A nanobody against RlmB, change by change

The surface this nanobody covers on RlmB, the bacterial 23S rRNA (guanosine(2251)-2'-O)-methyltransferase, is built around a short helix and the loop that runs out of it, with a second helix alongside. It mixes exposed hydrophobic side chains with acidic and basic ones.

The target sequence is: MSRFSRAKKVHGQTVEGRRAVLESLRAGRDIEKLVMVEDVELGPQLQEIVMLASEAGIDVEAVSRKELDAQSRTKKNQGVIAVVPDPRYHEPEDLLLGAETGDQPPMLVMLDGIQDPHNLGAIARTADAVGAHGMIIPERRAVGITAGAVRASAGALEHVKVSKVTNLNRTIERLKEIGMTVVGLDAEGDVEYTDADYTGPVVIVVGSEGNGLSRLVRENCDQIASIPMAGQLSSLNASVSAGLVLYEAFRQRRA

The starting nanobody, 119 residues long, is: QVQLQESGGGLVQAGGSLRLSCAASGYTVSTNNNGWYRQAPGKEREFVAAIYPGGYLLYADSVKGRFTISRDNAKNTVYLQMNSLKPEDTAVYYCAALLTRSGPSDIYWGQGTQVTVSS

Backbone model:
């Protein structure tokens, strides 16, 4: 048991920290077990975690701080780790049925070259906040749904559907065949981001800092939108850029 | 318990028409997302059409102008009217629903109904 359980699952199969674990429980995510430090005062968040785990029939294992930290990938576990199955990825066309808010045409977010789990998590948090229907990430040269990304998302990756695809350009072509407009974000865009129309079915493509959109992805977009800059810097953080455009789309759809 | 039951599939000649029905139970069609998908042998499932609570309609380009998605709130039923059918429309057609209420976000699927278009 101990050799088998030590080998692999702890590093790629955990959600750490009180907020992230609580959001996983509230979302009804499959949780194999909770691991908690045994000598912790149960504040309101930990009390709710234990209550929800009991209601769901999830085993709670109390361990020493040493044991918990040994299973932890970070020092920010806050006394609780949830052991979960591998991340669930969806087919890209399944995202079109929508997010839980369901009242708007599809809005998808595609990531081109985003390798930092903090950026993935922050973008997912914003996508959830505006009711985007899902996110698309490439299999290569990208970060996946890791424990770090889930933490950075403040639990949003428990709700936002994610599709992992082998080829972004082929996926763009298929989404266009369905009638989606593809708007790429790049410093050298054809239109200001506020002038693009996000009220119909749309895919918003976010590129990496520094490199922007890959050449073929840029060529495959219907429009390239830019965020005006007044200062010395030539680009914004990727998650900030995504946030501006996602909230502009949200603003337009509420009008 | 959410259930989706498709009906109305069958064999039809190219240029013909079929109307698929999806009888839904366990949720209210008019306040949730409903759609149709299809899968031909050896191919990936593909999106066909969706109808959203506010009445917005989305169609794949390959079916625009030929297919019409609709719903009957009194019967809690979703329809797909398929006109000017082509052999490439041959597939198993699935009704799908995404519930927009609280709880896990998951897609419910019907069992599928076969549509075969002969040339």
């Amino acid at each position: 048991m101990s050799r088998f359980s030590r080998a692999k699952k702890v590093h790629g199969q955990t959600v750490e920290g009180r907020r992230a674990v609580l959001e996983s429980l509230r979302a009804g995510r499959d949780i194999e077990k909770l691991v908690m430090v045994e000598d912790v005062e149960l504040g309101p968040q930990l009390q709710e975690i234990v209550m929800l785990a009991s209601e769901a029939g999830i085993d709670v294992e109390a361990v020493s701080r040493k044991e918990l930290d040994a299973q932890s990938r970070t020092k920010k576990n806050q006394g609780v780790i949830a052991v979960v199955p591998d991340p669930r990825y969806h087919e890209p066309e399944d995202l079109l049925l929508g997010a839980e808010t369901g009242d708007q045409p599809p809005m998808l977010v595609m990531l081109d070259g985003i390798q930092d789990p903090h950026n993935l998590g922050a973008i997912a948090r914003t996508a959830d906040a505006v009711g985007a229907h899902g996110m698309i990430i490439p299999e290569r040269r990208a970060v996946g749904i890791t424990a770090g990304a889930v933490r950075a998302s403040a639990g949003a990756l428990e709700h936002v559907k994610v599709s992992k695809v082998t080829n972004l350009n082929r996926t763009i072509e298929r989404l266009k065949e369905i009638g989606m407009t593809v708007v790429g974000l790049d410093a050298e865009g054809d239109v200001e981001y506020t002038d693009a129309d996000y009220t119909g079915p749309v895919v918003i493509v976010v590129g990496s800092e520094g490199n922007g959109l890959s050449r073929l992805v840029r060529e495959n977009c219907d429009q390239i939108a830019s965020i005006p800059m007044a200062g010395q810097l030539s680009s914004l953080n990727a998650s900030v850029s995504a946030g501006l455009v996602l909230y502009e789309a949200f603003r337009q759809r509420r009008a | 318990q959410v259930q989706l039951q498709e009906s109305g599939g069958g064999l039809v000649q190219a240029g013909g028409s079929l109307r698929l029905s999806c009888a839904a139970s366990g949720y209210t069609v008019s306040t949730n997302n409903n759609g149709w998908y299809r899968q031909a042998p050896g191919k990936e499932r593909e999106f066909v059409a969706a109808i959203y609570p506010g009445g917005y309609l989305l169609y794949a380009d390959s079916v625009k102008g030929r297919f019409t998605i609709s719903r009957d709130n009194a019967k809690n039923t979703v329809y797909l009217q398929m006109n000017s059918l082509k052999p490439e429309d041959t597939a198993v057609y699935y009704c799908a629903a995404l519930l927009t209420r609280s709880g896990p976000s998951d897609i419910y699927w019907g069992q599928g109904t076969q549509v075969t278009v002969s040339s």

The structures here are computed, and every effect on binding is a prediction drawn from them, not a measurement. Numbering is sequential along each chain and follows no antibody scheme.

In the starting model, the nanobody's framework lies against the helices, with its Tyr37 and Phe47 on target Glu93 and its Arg45 in a salt bridge with target Asp94. CDR2 meets the loop, while CDR1 and CDR3 converge on target Leu97. Each step makes one change to the baseline, meaning the best design so far.

Step 1 changes serine 105 to isoleucine in CDR3, and the variant is predicted to bind worse than the baseline. The serine hydrogen bonds to target Lys161 through both its side chain and its backbone. The variant cannot be placed reliably on the target, but isoleucine has no hydroxyl, and losing that partner for the lysine is a plausible cost. Serine stays.

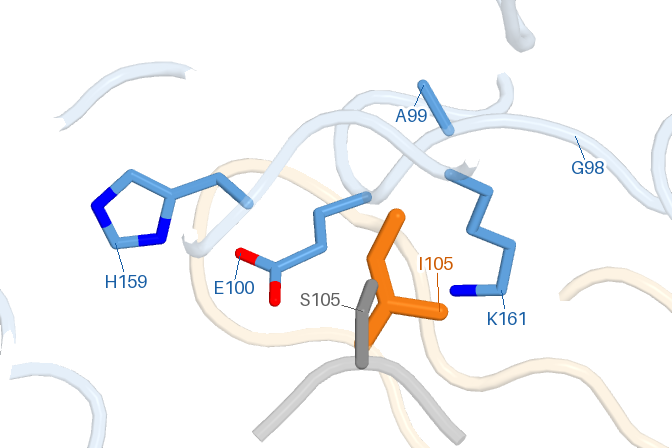
Serine 105 to isoleucine, overlaid on the earlier pose near target Glu100, His159 and Lys161, with the old side chain gray, the new one orange and target residues blue. Dashes in these pictures mark polar contacts in a single prediction; the text counts only contacts that most of the models share.

For step 2, tyrosine 52 to tryptophan in CDR2, the computed outcome is a loss. The tyrosine hydrogen bonds to the backbone of target Leu96 and rests against target Pro106. No dependable pose emerges for the variant, so I can only infer that the larger indole fits poorly and cannot reproduce the bond. The change is dropped.

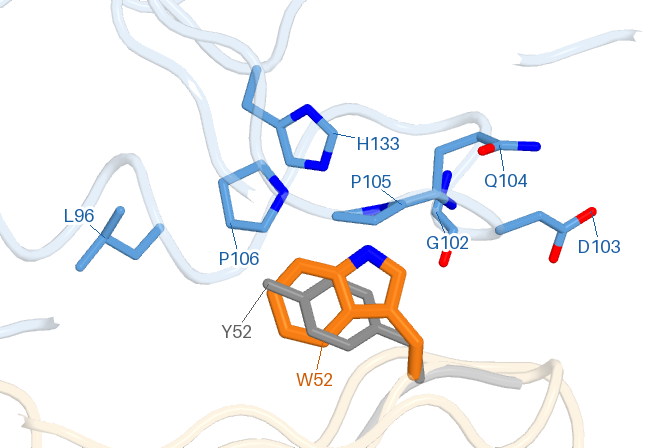
Tyrosine 52 to tryptophan, overlaid on the earlier pose among target Leu96, Gln104, Pro106 and His133.

Step 3, alanine 50 to tryptophan in CDR2, makes predicted binding weaker. The alanine only grazes target Leu97, but a light contact need not mean there is a cavity to fill. Tryptophan may crowd the target or its own neighbors, although the variant's placement is too uncertain to tell. Alanine remains.

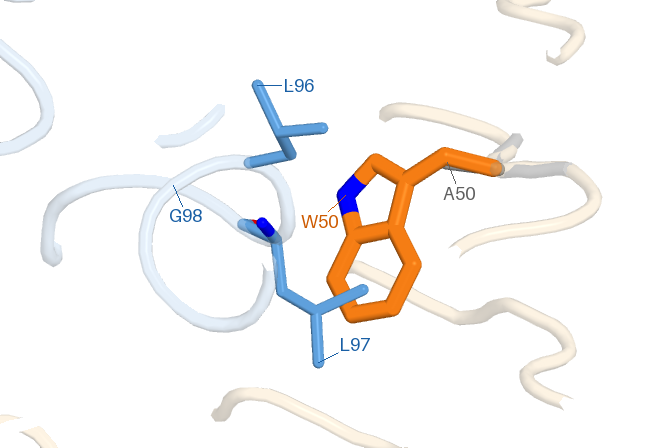
Alanine 50 to tryptophan, overlaid on the earlier pose beside target Leu96, Leu97 and Gly98.

Step 4 tests leucine 98 to asparagine in CDR3, and the modelled binder far outperforms the baseline. Leucine lies against target Leu97 and Gly98. Asparagine still sits against Leu97 and adds a hydrogen bond to its backbone. Elsewhere, binder Leu58 gains contact with target Leu96, and binder Ile107 with target Lys161. The end of a helix leaves backbone groups without partners, which probably suits an amide better than a hydrocarbon of similar size. Asn98 is carried forward.

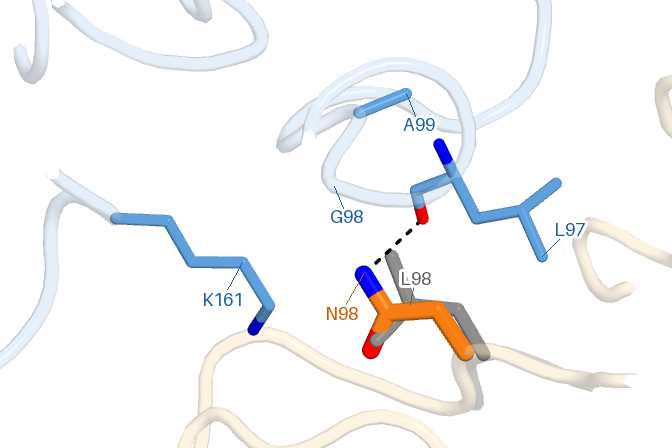
Leucine 98 to asparagine, with target Leu97, Gly98, Ala99 and Lys161.

Against this new baseline, step 5, glycine 54 to leucine in CDR2, is expected to bind far worse. The glycine just brushes target Asp103, and the variant gives no trustworthy arrangement to inspect. Glycine permits tight turns and close approaches, and a branched side chain could spoil either. Glycine is kept.

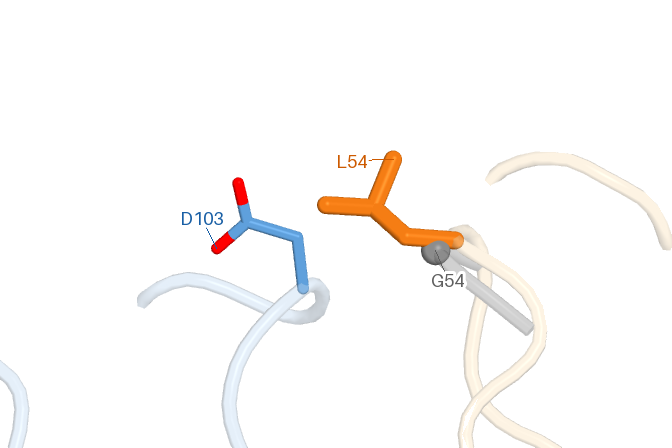
Glycine 54 to leucine, overlaid on the earlier pose next to target Asp103.

The predicted result of step 6, proline 53 to serine in CDR2, is a large gain. Proline rests on target Gly102, whereas serine hardly reaches it in this model. Binder Tyr56 picks up target Asp103 and leaves Pro201, binder Leu58 leaves target Ile178, and an unfavorable approach between binder Glu44 and target Glu91 disappears. The local contact does not explain the gain. My reading is that replacing proline frees the backbone and lets CDR2 settle differently along the target loop. Ser53 joins the baseline.

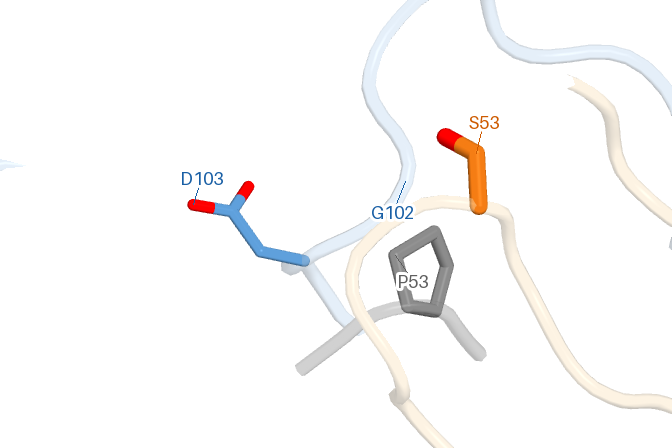
Proline 53 to serine, with target Gly102 and Asp103.

Step 7, arginine 101 to valine in CDR3, makes computed binding stronger. Neither side chain holds a steady contact with the target, so the interface offers no direct explanation. A short, beta-branched residue might restrict the shapes CDR3 adopts, but that is conjecture. Val101 is carried forward with Ser53 and Asn98.

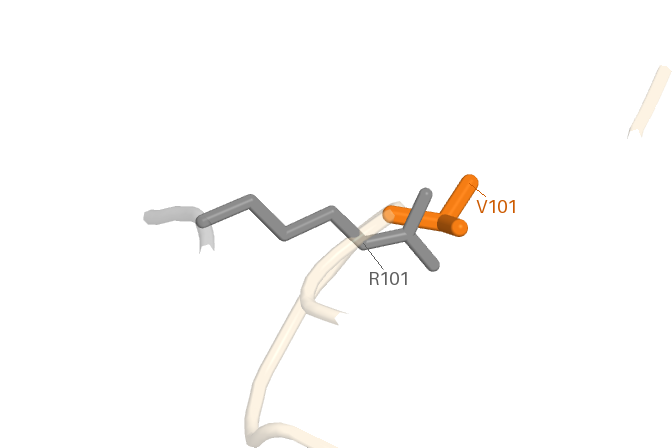
Arginine 101 to valine, with the old binder laid onto the new pose and no target residue near enough to draw.

Step 8 tries tyrosine 52 to phenylalanine, and in the prediction the binder falls far short of the baseline. By now the tyrosine lies against target Gly102, Gln104 and His133, still bonded to the Leu96 backbone. Phenylalanine gives these up and touches target Pro106 instead. Binder Asn33 also loses its bond to the backbone of target Ala99, and binder Tyr37 and Tyr56 lose some packing. Since only the hydroxyl has been removed, it probably anchors this part of the interface, which fits the earlier result with tryptophan. Tyrosine stays.

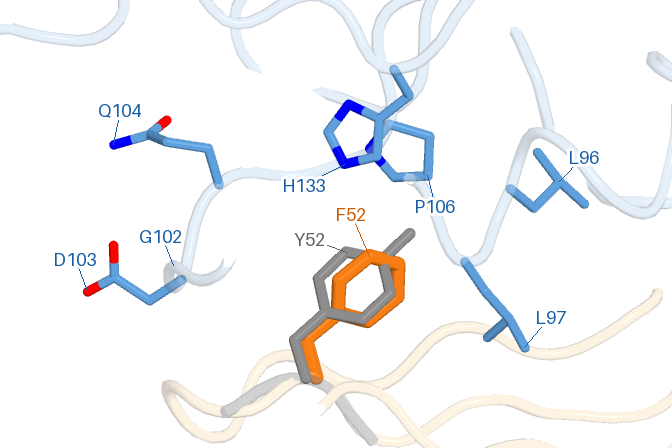
Tyrosine 52 to phenylalanine, with target Leu96, Gly102, Gln104, Pro106 and His133.

In step 9, tyrosine 59 to phenylalanine in CDR2, the variant is predicted to bind about as well as the baseline. Either ring only skims target Ile178, so this hydroxyl seems to matter little. A hydrogen bond that binder Ser53 makes to the target Gly102 backbone in the current baseline is absent, without evident cost. The baseline is unchanged.

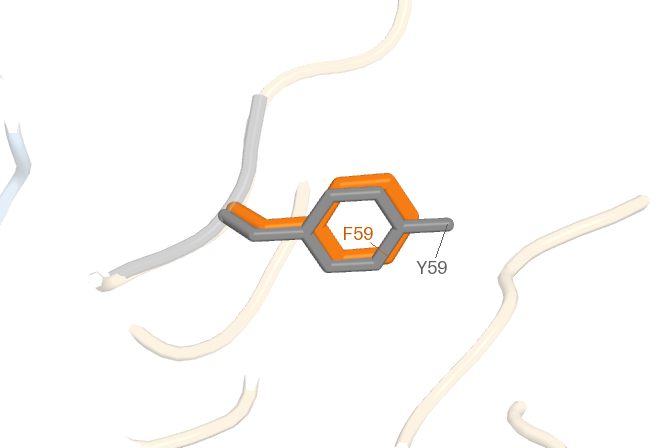
Tyrosine 59 to phenylalanine, with no target residue close enough to be shown.

For step 10, asparagine 34 to tryptophan in CDR1, the modelled outcome is a loss. Both residues make only glancing contact with target Leu97, and the differences lie elsewhere. Binder Asn98 shifts from target Leu97 toward Ala99 and Glu100, binder Asn33 meets target Thr101, and binder Tyr56 leaves target Asp103 and Gln104. The bulky ring apparently disturbs its neighbors while adding no real contact of its own. It is not kept.

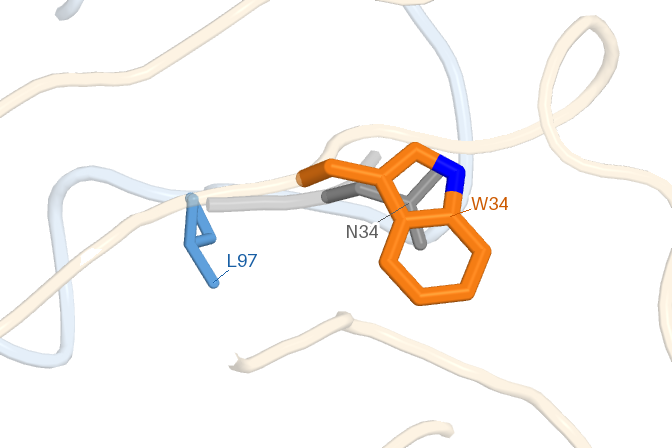
Asparagine 34 to tryptophan, with target Leu97.

Step 11, asparagine 34 to histidine, makes no appreciable difference to predicted binding. Histidine is likewise at the edge of contact with target Leu97. Binder Tyr52 trades packing against target His133 for Leu96, binder Leu58 gains target Pro201, and binder Tyr56 loses target Asp103. The position seems to tolerate a modest polar ring better than an indole, without profiting from it. Asparagine remains.

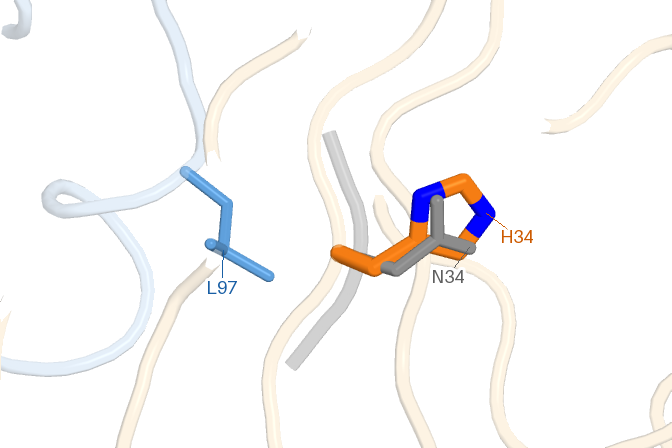
Asparagine 34 to histidine, with target Leu97.

Step 12 examines aspartate 106 to histidine in CDR3, and the binder is computed to underperform the baseline. Aspartate forms a salt bridge with target Arg88. Histidine finds no lasting partner, and binder Tyr52 also loses contact with target His133. A mostly neutral imidazole cannot stand in for a carboxylate opposite arginine, so the missing charge pair is the likely cause. Aspartate is retained.

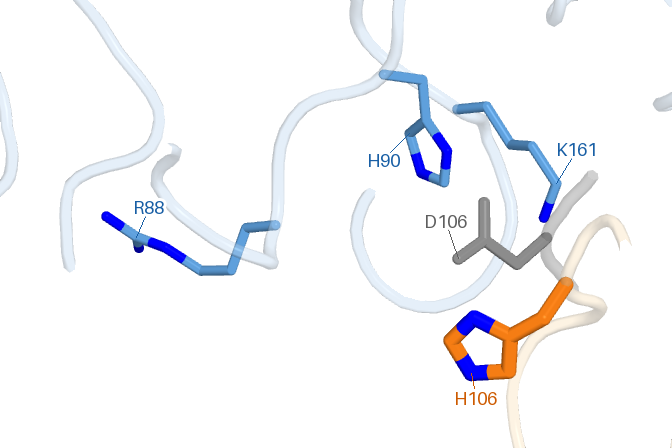
Aspartate 106 to histidine, with target Arg88, His90 and Lys161.

Compared with the baseline, step 13, asparagine 98 to glycine, is predicted to bind far worse. In the baseline model the asparagine sits against target Leu97 and hydrogen bonds to both the Gly98 backbone and Lys161 of the target. Glycine keeps only a faint touch on Leu97, and binder Tyr52 and Tyr56 lose packing as well. Taken with step 4, this suggests that the amide itself is useful, beyond any relief from removing leucine. Asn98 stays.

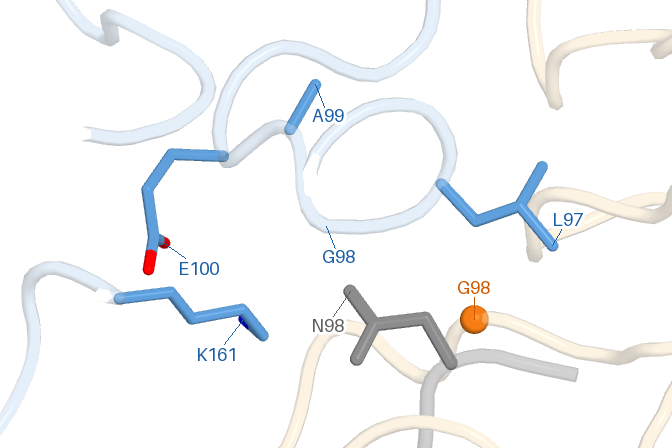
Asparagine 98 to glycine, with target Leu97, Gly98, Ala99 and Lys161.

The expected outcome of step 14, proline 104 to glutamate in CDR3, is a loss. Proline lightly touches target Glu158, while glutamate lightly touches target Asp30. Binder Tyr56 loses target Gln104, and binder Leu58 gains target Pro201. Placing a negative charge near acidic residues may be unfavorable, although such marginal contacts make that tentative. The change is set aside.

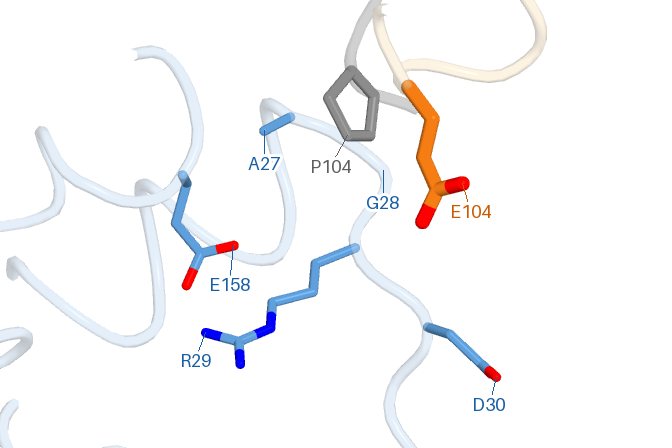
Proline 104 to glutamate, with target Arg29, Asp30 and Glu158.

Step 15, proline 104 to tyrosine, leaves modelled binding about the same. In place of proline's slight contact with target Glu158, the tyrosine lies against target Arg29. Binder Asn33 and Tyr52 add packing against target Leu97 and Leu96 respectively, yet the extra contact brings no net benefit. Proline thus appears replaceable, which points to charge as the trouble with glutamate. The baseline keeps Pro104.

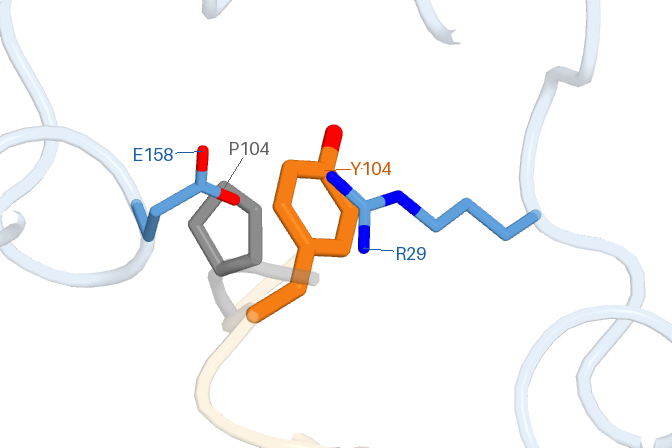
Proline 104 to tyrosine, with the old binder laid onto the new pose near target Arg29 and Glu158.

Step 16 assesses asparagine 33 to glutamine in CDR1, and the binder is predicted to do worse than the baseline. Asparagine hydrogen bonds to the backbone of target Leu97 and Ala99, whereas glutamine merely brushes that stretch. CDR2 shifts too, with binder Ser53 and Gly54 losing their bonds to target Gly102, although Gly54 gains one to target Asp103. The amide is the same, so the extra methylene presumably puts it out of register. Asparagine is kept.

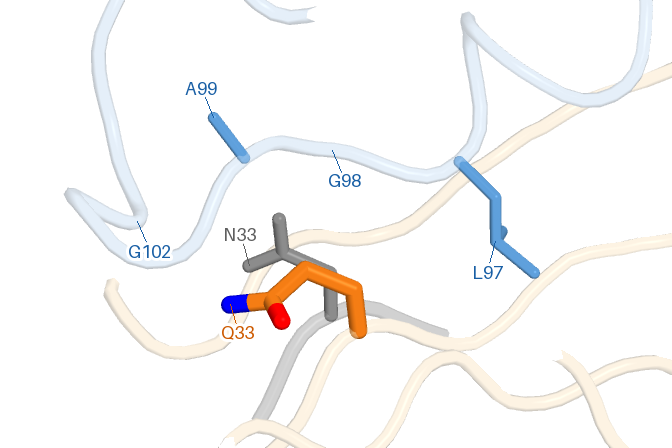
Asparagine 33 to glutamine, with target Leu97, Gly98, Ala99 and Gly102.

Step 17, tyrosine 56 to lysine in CDR2, makes computed binding much weaker. The tyrosine lies along target Asp103, Gln104 and Pro105. Lysine scarcely reaches Asp103 and Pro105, and forms no salt bridge with the aspartate. Binder Asn33 and Ser53 lose their bonds to target Ala99 and Gly102 respectively, and binder Tyr52 leaves target His133. A broad ring probably supports this loop in a way that a flexible charged chain cannot. Tyrosine stays.

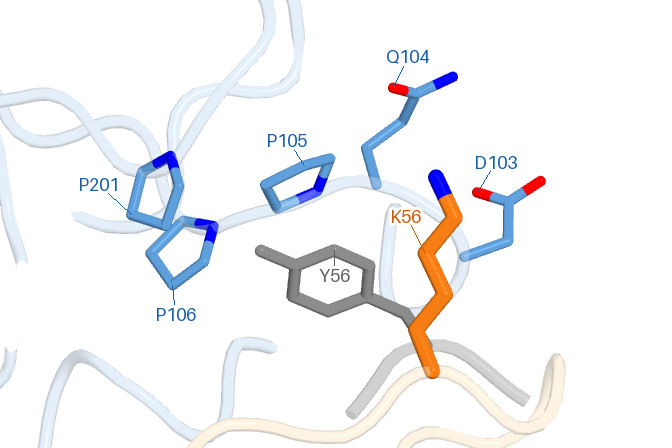
Tyrosine 56 to lysine, with target Asp103, Gln104 and Pro105.

The best design of the series is the one from step 7, combining leucine 98 to asparagine, proline 53 to serine and arginine 101 to valine. It is predicted to bind far better than the start, and its interface is modelled with confidence.

Its sequence is: QVQLQESGGGLVQAGGSLRLSCAASGYTVSTNNNGWYRQAPGKEREFVAAIYSGGYLLYADSVKGRFTISRDNAKNTVYLQMNSLKPEDTAVYYCAANLTVSGPSDIYWGQGTQVTVSS

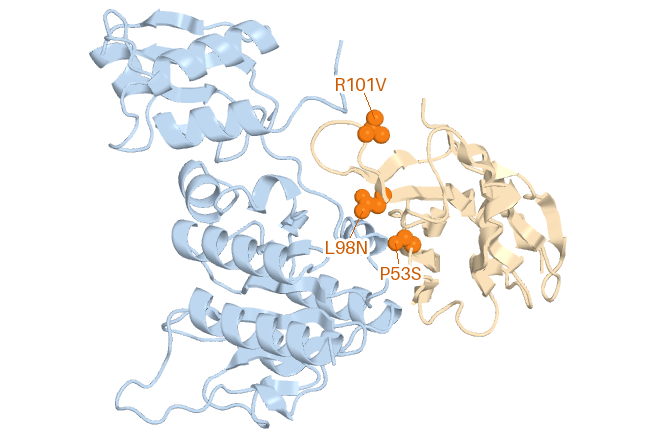
The whole final complex, with the target pale blue, the binder pale orange and the side chains that differ from the start as orange spheres.

What the predictions favor on this target is, above all, hydrogen bonding to its exposed backbone from Leu96 to Gly102. On the binder, that means short amides at 33 and 98, a tyrosine with its hydroxyl at 52, and serine and glycine at 53 and 54, where CDR2 meets the loop. Around these, they favor an aromatic ring at 56 along target Asp103 to Pro105, serine at 105 for target Lys161, and a carboxylate at 106 for target Arg88. Valine is preferred to arginine at 101, for reasons the contacts do not show.

The framework supplies the rest of the modelled interface, though no step tests it. Binder Tyr37, Phe47 and Trp109 cover the short helix, binder Asp61 meets target Glu177, and binder Glu44, Arg45 and Glu46 pair with target Arg170, Asp94 and Arg174 respectively.

The predictions argue against tryptophan at binder positions 34, 50 and 52, leucine at 54, lysine at 56 and an acid at 104, and against removing or lengthening the polar side chains that reach the target backbone. Histidine at 34, phenylalanine at 59 and tyrosine at 104 are tolerated without gain. On this surface, a polar group of the appropriate reach is expected to do more for binding than added bulk.